Researcher: This site poses a mixed problem. Its middle is greasy, with aromatic rings among aliphatic side chains, but its rim carries charges and loops whose backbone can hydrogen-bond. A binder has to cover the grease and still satisfy the rim. The target is an ester cyclase from Chloroflexota, and the binder is a 70-residue helical minibinder.
Target sequence: MRRGDFNKKNVDALGDFLAEDIVDHNPPPNVEPGIAGIKVMFREFFAAFPDMSVQVDDLIAEGDKVVMRVTTTGTHQGDFMGIAATGKKVSFGEIHILRIADGKMAEHWGVEDQMGMMQQLGVIPS
Starting binder sequence: RRRRRRRRNIKVLADSIIDFVENSGSGMSDDDKDRVKSEAEYLKDNVDDEDSDDPEDLARLVKNIWIIIV

Structure prediction before any mutation:
């Protein structure tokens, strides 16, 4: 995997918008809590899917919570969760809920269609 | 009061976005910088308007952070 395209992704900006004590209720496996773990997660995704693109399909808000429904697309071109690059394209849905406090993202809940993604990668049966 | 808290969230978040675009913004196209900054400025300037839609405005700012990251 080449790192040249990583300069187009602003992972370092996350620290400007996430609360230092952010609580992730659905953390990815094997990452540290807080901002550091979130940055690792994004770096790993961008490395595995350098052309990753996110389309915001719905944007809903109530009170201090924002809900985004997105479709994420990309081509599997690097190691991801121990799976060597397959060259396959994926398109999968995600829903994220963020609570905002003091102008920062303070809490996160998220679900992703991981089964659909793994089926598209050919790792599990359709 | 919830409305006062949401308006403070909008002001602070918009300022953070404006500051990022002005001082760091590397990796963003000029068009994205202009769009993201202009919307943050507009939402901040209009936050105390009685006709403002505070939850929707907060959501638009969060979406703009997504544009910054991705």
């Amino acid at each position: 995997m080449r790192r040249g395209d990583f300069n187009k992704k602003n992972v370092d900006a996350l620290g400007d918008f996430l609360a230092e004590d952010i609580v992730d209720h659905n953390p990815p496996p094997n990452v540290e809590p807080g901002i550091a773990g979130i940055k690792v997660m994004f770096r790993e995704f961008f490395a595995a899917f350098p052309d990753m693109s996110v389309q915001v399909d719905d944007l809903i808000a109530e009170g201090d919570k924002v809900v985004m429904r997105v479709t994420t697309t990309g081509t599997h071109q690097g190691d991801f969760m121990g799976i060597a690059a397959t060259g396959k394209k994926v398109s999968f849905g995600e829903i994220h809920i963020l609570r905002i406090a003091d102008g920062k993202m303070a809490e996160h809940w998220g679900v992703e269609d991981q089964m659909g993604m793994m089926q598209q990668l050919g790792v599990i049966p359709s | 009061r919830r409305r006062r808290r949401r308006r403070r969230n909008i002001k602070v978040l918009a300022d953070s976005i404006i500051d990022f675009v002005e001082n760091s913004g590397s990796g963003m196209s000029d068009d994205d910088k202009d769009r993201v900054k202009s919307e943050a400025e507009y939402l901040k300037d209009n936050v105390d308007d009685e006709d403002s839609d505070d939850p929707e405005d907060l959501a638009r700012l969060v979406k703009n952070i997504w544009i910054i990251i991705v």
How does the starting binder sit?

Modeller: Two of its helices do the work. In helix 1, N9 hydrogen-bonds to the target's backbone at I100, D102 and G103, while S16, I17 and F20 lie against the target's F17. In helix 3, L58, A59, V62, K63, I65, W66 and I69 cover the target's strands and the neighbouring helix. Every structure and every change in binding discussed here is computed; nothing has been measured.

Researcher: The first trial is all in helix 3. Is binding impaired by R60->W/K63->Q/I68->L?

Modeller: Yes, it is predicted to be badly impaired, so the starting design remains the incumbent. W60 only grazes the target's L59, as R60 does, and Q63 keeps K63's contacts with V56 and L59. The clearest difference is at 68: I68 rests on the target's F17 and its backbone hydrogen-bonds to N10, whereas L68 keeps only a slight touch on N10. That may be the cause, but the three changes come together.

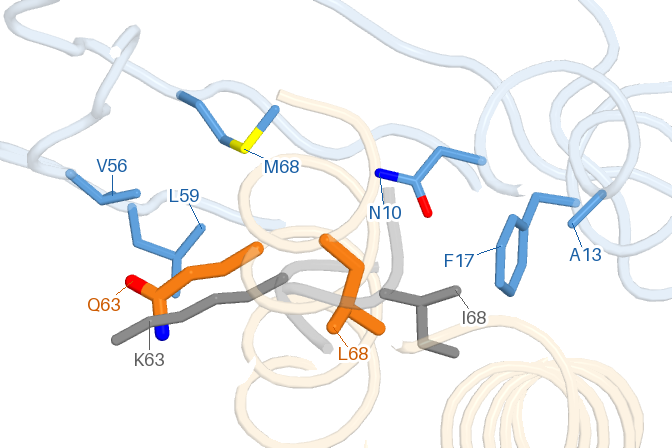
K63->Q and I68->L near the target's V56, L59 and F17, with the old side chains gray, the new ones orange and the target's residues blue. The close-ups each come from a single predicted structure, whose polar contacts are dashed; the text follows the consensus of the predictions, so the two can differ.

Researcher: Next, helix 1, the loop after it, and helix 3. Will the target be bound less tightly after N9->D/G27->K/W66->L?

Modeller: No, more tightly, by prediction, and all three changes enter the incumbent. D9 still hydrogen-bonds to the target's backbone at D102 and G103. G27 has almost no contact, while K27 reaches the backbone of N7 and K9. L66 touches V54 and M68 more lightly than W66 does. The new hydrogen bonds from K27 are a likely source of the gain, though nothing isolates them.

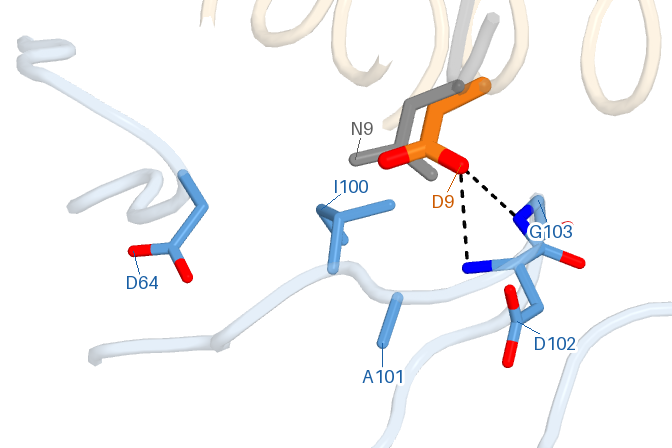
N9->D beside the target's I100, D102 and G103.

Researcher: Now larger aromatics, two in helix 1 and two in helix 3. If we make D9->Y/L13->F/P55->Y/I69->F, do we lose affinity?

Modeller: Yes, predicted affinity falls a long way, and the incumbent stays. The model no longer places the binder with confidence, so there are no new contacts to read. In the incumbent, D9 bonds to the 102–103 backbone, L13 meets G103, P55 meets A61, and I69 sits among A13, L14 and F42. Four bulkier side chains may simply be too much for these places, but no single one can be blamed.

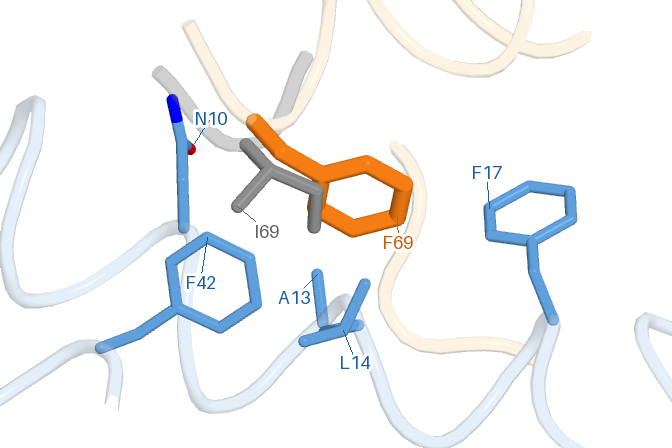
I69->F beside the target's A13, L14 and F42.

Researcher: Is binding impaired by L13->F/K27->N, one change in helix 1 and one in the loop?

Modeller: Yes, impaired, according to the prediction, and neither change is kept. F13 actually gains contact, reaching the target's I100 and K104 as well as G103. N27 still lies on K8 but loses K27's hydrogen bonds to the backbone of N7 and K9. The shorter side chain probably costs more than the ring returns.

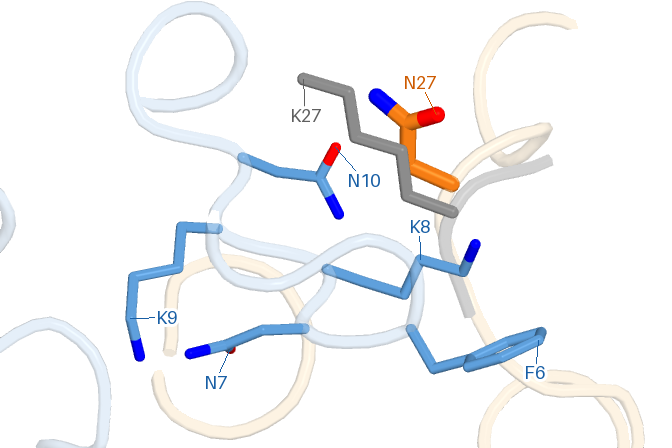
K27->N beside the target's N7, K8 and K9.

Researcher: Two positions in helix 1 now. Will the target be bound less tightly after V12->L/S24->K?

Modeller: No, more tightly, the model predicts, and both changes join the incumbent. S24 has no steady contact, while K24 forms a salt bridge with the target's D16. L12 reaches D102 as well as G103. The opposite charges at 24 offer the plainest reason, with L12 perhaps helping.

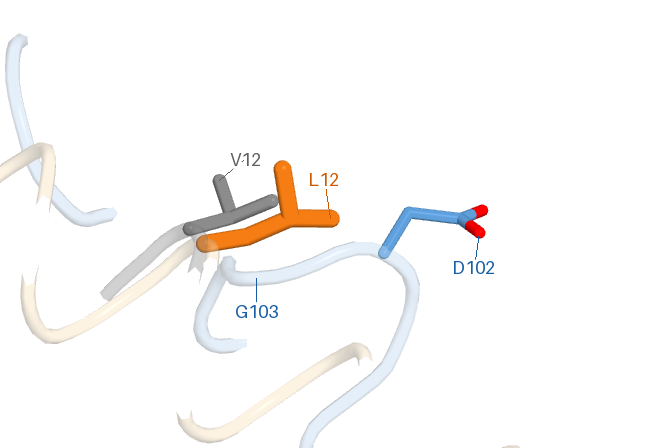
V12->L beside the target's D102 and G103.

Researcher: What about reversing that charge and reshaping helix 3? If we make K24->E/I65->F/L66->I, do we lose affinity?

Modeller: Yes, affinity is predicted to fall, and the incumbent is unchanged. E24 puts a negative charge near the target's D16, also negative, where K24 has its salt bridge. F65 keeps F17 and M105 and adds L14; I66 keeps V54 and adds M68. Since helix 3 gains contacts, the repulsion at 24 is the likelier problem.

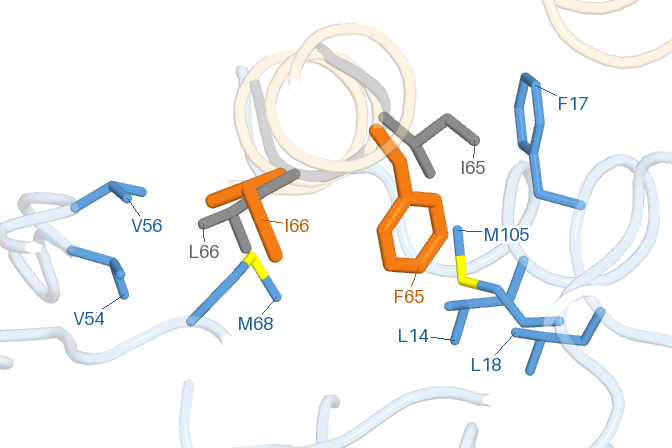
I65->F and L66->I among the target's L14, F17, V54, M68 and M105.

Researcher: Now a small polar residue in each of the two helices. Is binding impaired by L13->S/L66->S?

Modeller: No, it's preserved, at about the same predicted level, so the incumbent stands. L13 only grazes the target's F17 and G103, and S13 still rests on G103. S66 loses L66's contact with V54. Neither leucine seems to carry much of the predicted binding here.

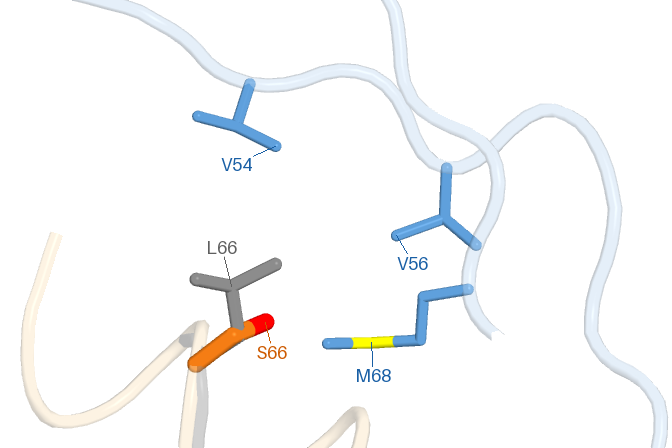
L66->S near the target's V54, V56 and M68.

Researcher: Helix 1, a loop and helix 3 together: will the target be bound less tightly after L13->R/S29->Y/K63->V?

Modeller: Yes, much less tightly, by prediction, and the incumbent holds. The binder's placement becomes unreliable. S29 has no steady contact to lose, L13 has little, and K63 lies across the target's V56 and L59. R13 would bring a charge close to F17, a plausible fault, but the trial cannot separate it from the other two changes.

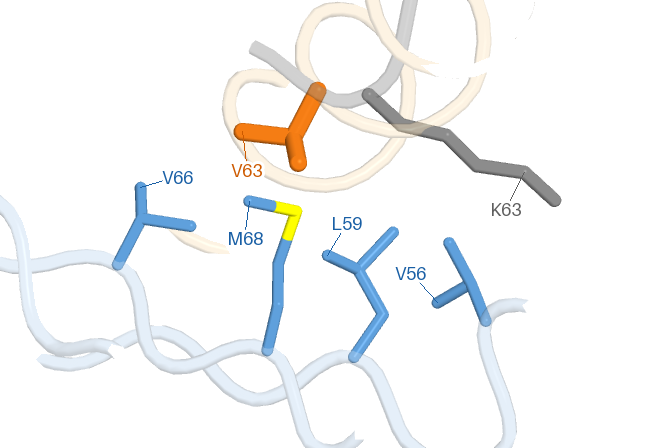
K63->V laid onto the incumbent's pose, near the target's V56 and L59.

Researcher: Back to the start of helix 1. If we make R6->H/D9->M, do we lose affinity?

Modeller: Yes, a loss is predicted, and the incumbent remains. H6 touches the target's G63 as slightly as R6 does. M9 lies on D64 and I100 but gives up D9's hydrogen bonds to the backbone of D102 and G103. Nearby, R8 also loses its salt bridge with D102. A greasy side chain at 9 probably leaves that polar backbone unsatisfied.

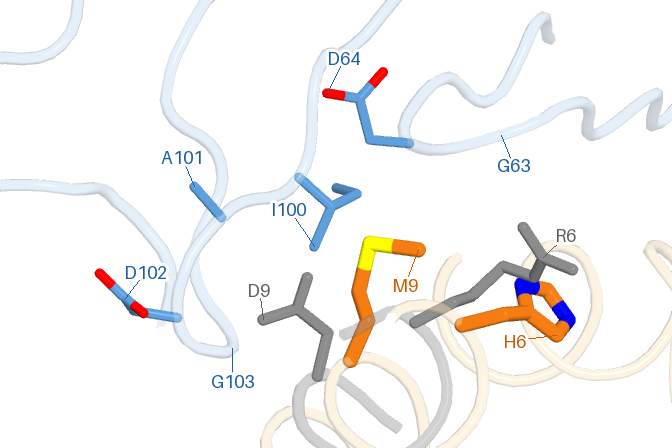
R6->H and D9->M near the target's G63, I100, D102 and G103.

Researcher: Is binding impaired by D15->G/L58->H/I65->V, with the first in helix 1 and the others in helix 3?

Modeller: Yes, impaired, the prediction says, and none of the three is adopted. Position 15 has no steady contact before or after. V65 keeps the target's F17 and M105. H58 keeps V66 and I100 but loses D64. Those contacts explain little of the drop, though the more polar side chain at 58 may suit its greasy neighbours less well.

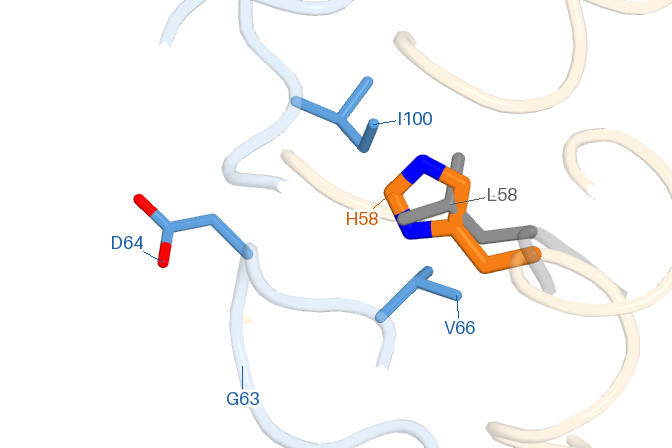
L58->H beside the target's D64, V66 and I100.

Researcher: Two more in helix 1. Will the target be bound less tightly after I17->D/K24->R?

Modeller: Yes, far less tightly, as modelled, and the incumbent stays put. No dependable pose survives. I17 sits on the target's F17, and K24 is bonded to D16. R24 would keep the positive charge, so the acid placed against F17 is the more natural suspect, but the two are not tested apart.

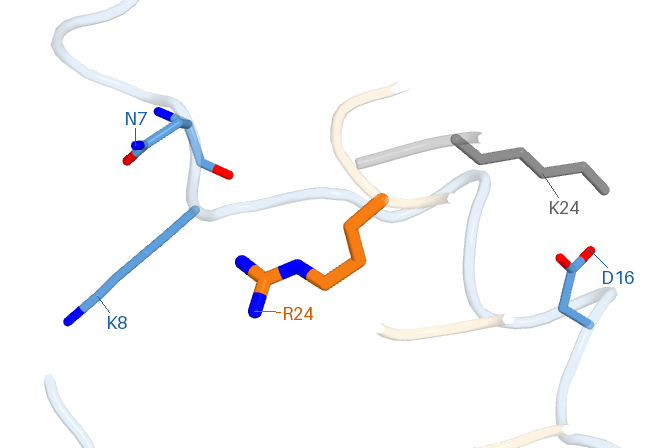
K24->R laid onto the incumbent's pose, beside the target's D16.

Researcher: Now exchanges among greasy residues in both helices. If we make F20->L/L58->I/I69->L, do we lose affinity?

Modeller: Yes, predicted affinity drops sharply, and the incumbent is kept. L20 holds the target's F17 but loses A13 and D16. I58 hardly meets V66 and I100. L69 loses F42 and the backbone hydrogen bonds to K9 and N10. All three positions give up contact, so shape appears to matter here as well as greasiness.

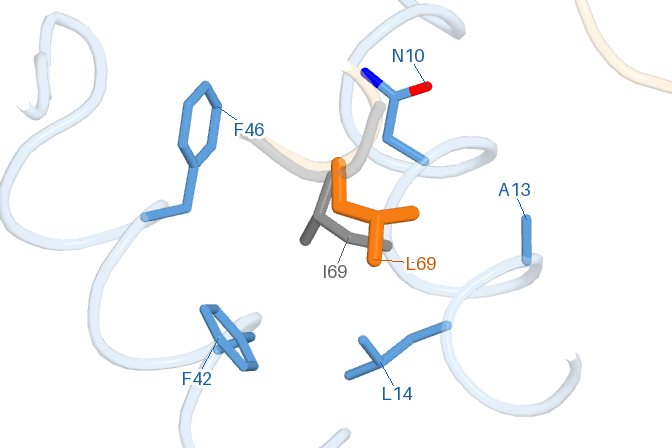
I69->L beside the target's N10, A13, L14 and F42.

Researcher: Four at once, across all three helices: is binding impaired by D9->N/D32->L/A59->E/K63->L?

Modeller: Yes, severely, in the prediction, and the incumbent is untouched. The binder loses its confident placement. N9 is the starting residue, so it is unlikely to be the whole problem. A59 lies against the target's L59 and V66, a poor setting for E59's charge, but L32 and L63 arrive alongside it.

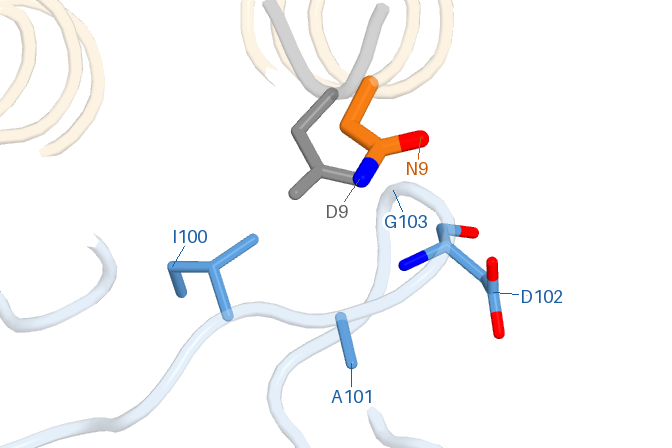
D9->N laid onto the incumbent's pose, beside the target's D102 and G103.

Researcher: Will the target be bound less tightly after L13->K/K24->L/V70->I, two in helix 1 and one at the chain's end?

Modeller: Yes, much less tightly, by prediction, so the incumbent continues. Again there is no trustworthy pose. L24 cannot form K24's salt bridge with the target's D16, which probably hurts. K13 and I70 remain open questions; V70 lies on V54, and its backbone hydrogen-bonds to K9.

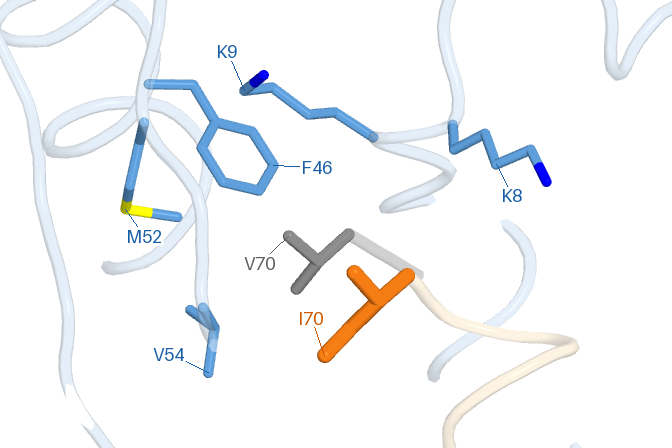
V70->I beside the target's K9 and V54.

Researcher: Two in helix 3, both facing the target's F17. If we make I65->K/I68->V, do we lose affinity?

Modeller: Yes, a large loss is predicted, and the incumbent survives. The pose is no longer credible. I65 lies between the target's F17 and M105, and I68 lies on F17. K65 would put a charge in that greasy spot, the likelier fault, though V68 also shrinks the surface.

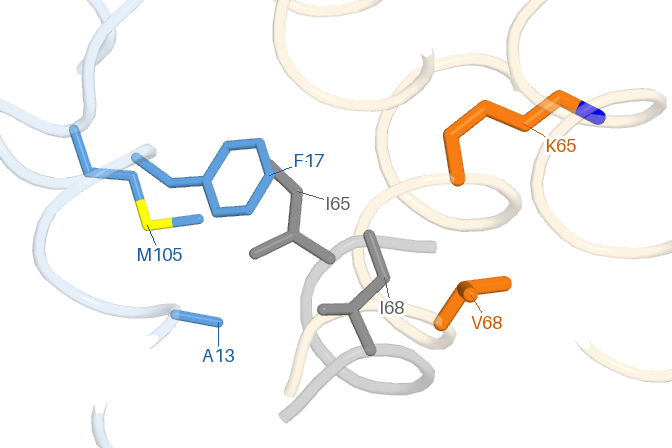
I65->K and I68->V laid onto the incumbent's pose, near the target's F17 and M105.

Researcher: Is binding impaired by S16->N/N46->H/V47->A/L58->D, from helix 1 through to helix 3?

Modeller: Yes, heavily, the model expects, and the incumbent is retained. N16 keeps the target's F17 and adds a hydrogen bond to the backbone of G103. Positions 46 and 47 have no steady contact either way. D58 loses everything L58 holds: D64, V66 and I100. An acid in place of a greasy residue there is the probable cause.

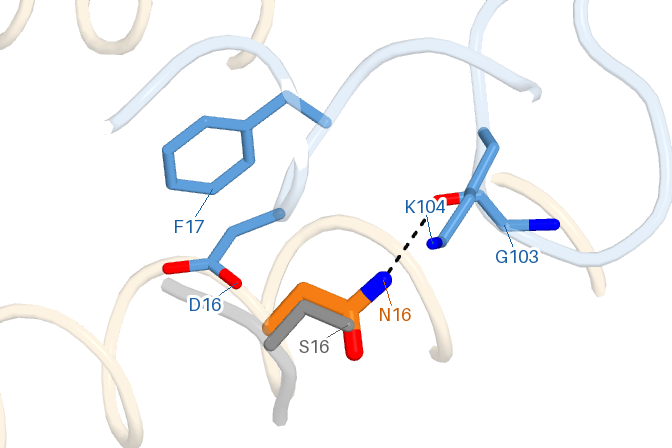
S16->N beside the target's F17 and G103.

Researcher: One in helix 1 and three in helix 3: will the target be bound less tightly after D9->S/P55->A/E56->Q/I65->V?

Modeller: No, more tightly, by prediction, and all four changes enter the incumbent. S9 keeps the hydrogen bonds to the backbone of D102 and G103 without D9's negative charge near D102. A55 still meets A61, and V65 still meets F17 and M105. Q56 gains a hydrogen bond to the backbone of L59. The relieved charge and the new bond are both reasonable explanations, not separable here.

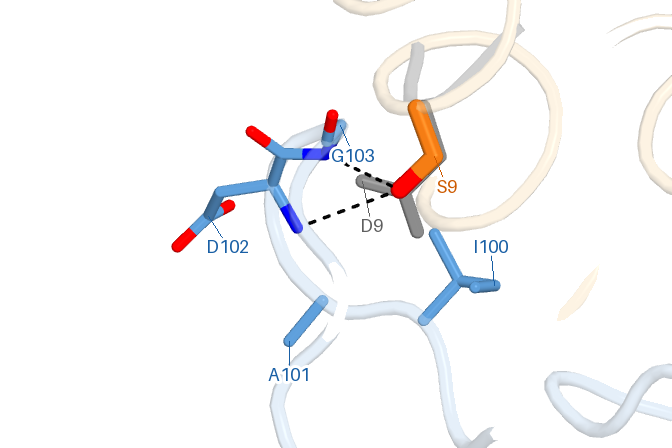
D9->S beside the target's D102 and G103.

Researcher: And if we make I17->P/F20->L/V70->I, do we lose affinity?

Modeller: Yes, predicted affinity falls far, and the incumbent stays as it is. No reliable pose remains. I17 and F20 both lie on the target's F17, and F20 also covers A13 and D16. Losing the aromatic ring at 20 may contribute, but P17 and I70 cannot be ruled out.

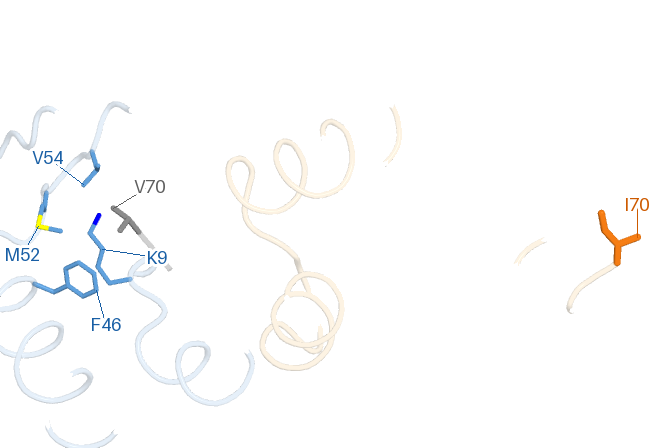
V70->I laid onto the incumbent's pose, beside the target's K9 and V54.

Researcher: So which design finishes best?

Modeller: The one carrying S9, A55, Q56 and V65, on top of the earlier L12, K24, K27 and L66. It is predicted to bind far better than the start, with a confident pose.
Final binder sequence: RRRRRRRRSIKLLADSIIDFVENKGSKMSDDDKDRVKSEAEYLKDNVDDEDSDDAQDLARLVKNVLIIIV

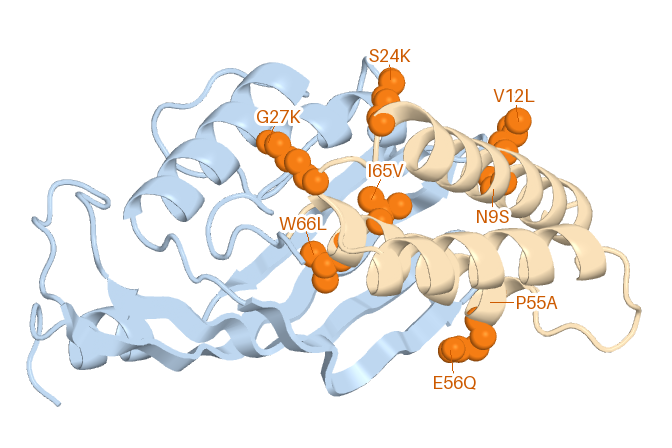
The whole final complex, target pale blue and binder pale orange, with the side chains that differ from the start as orange spheres.

Researcher: What does this target want from a binder, then?

Modeller: The predictions favor a greasy core with a polar rim. Around the target's F17, keep I17, F20 and I68, with I or V at 65; every trial that replaces 17, 20 or 68 comes out far worse, though always in company. Keep L58 over I100 and I69 against A13, L14 and F42. Position 66 is more forgiving.

Researcher: And the rim?

Modeller: At 9, favor a small polar side chain that bonds to the backbone of D102 and G103; S9 does so without adding a charge. At 24, lysine suits D16, and glutamate probably repels it. At 27, lysine reaches the loop backbone where asparagine falls short. Q56 looks useful but is never tested alone. Avoid charges against the greasy core, and be wary of bulky aromatics at 9, 55 and 69, where the evidence is one combined trial.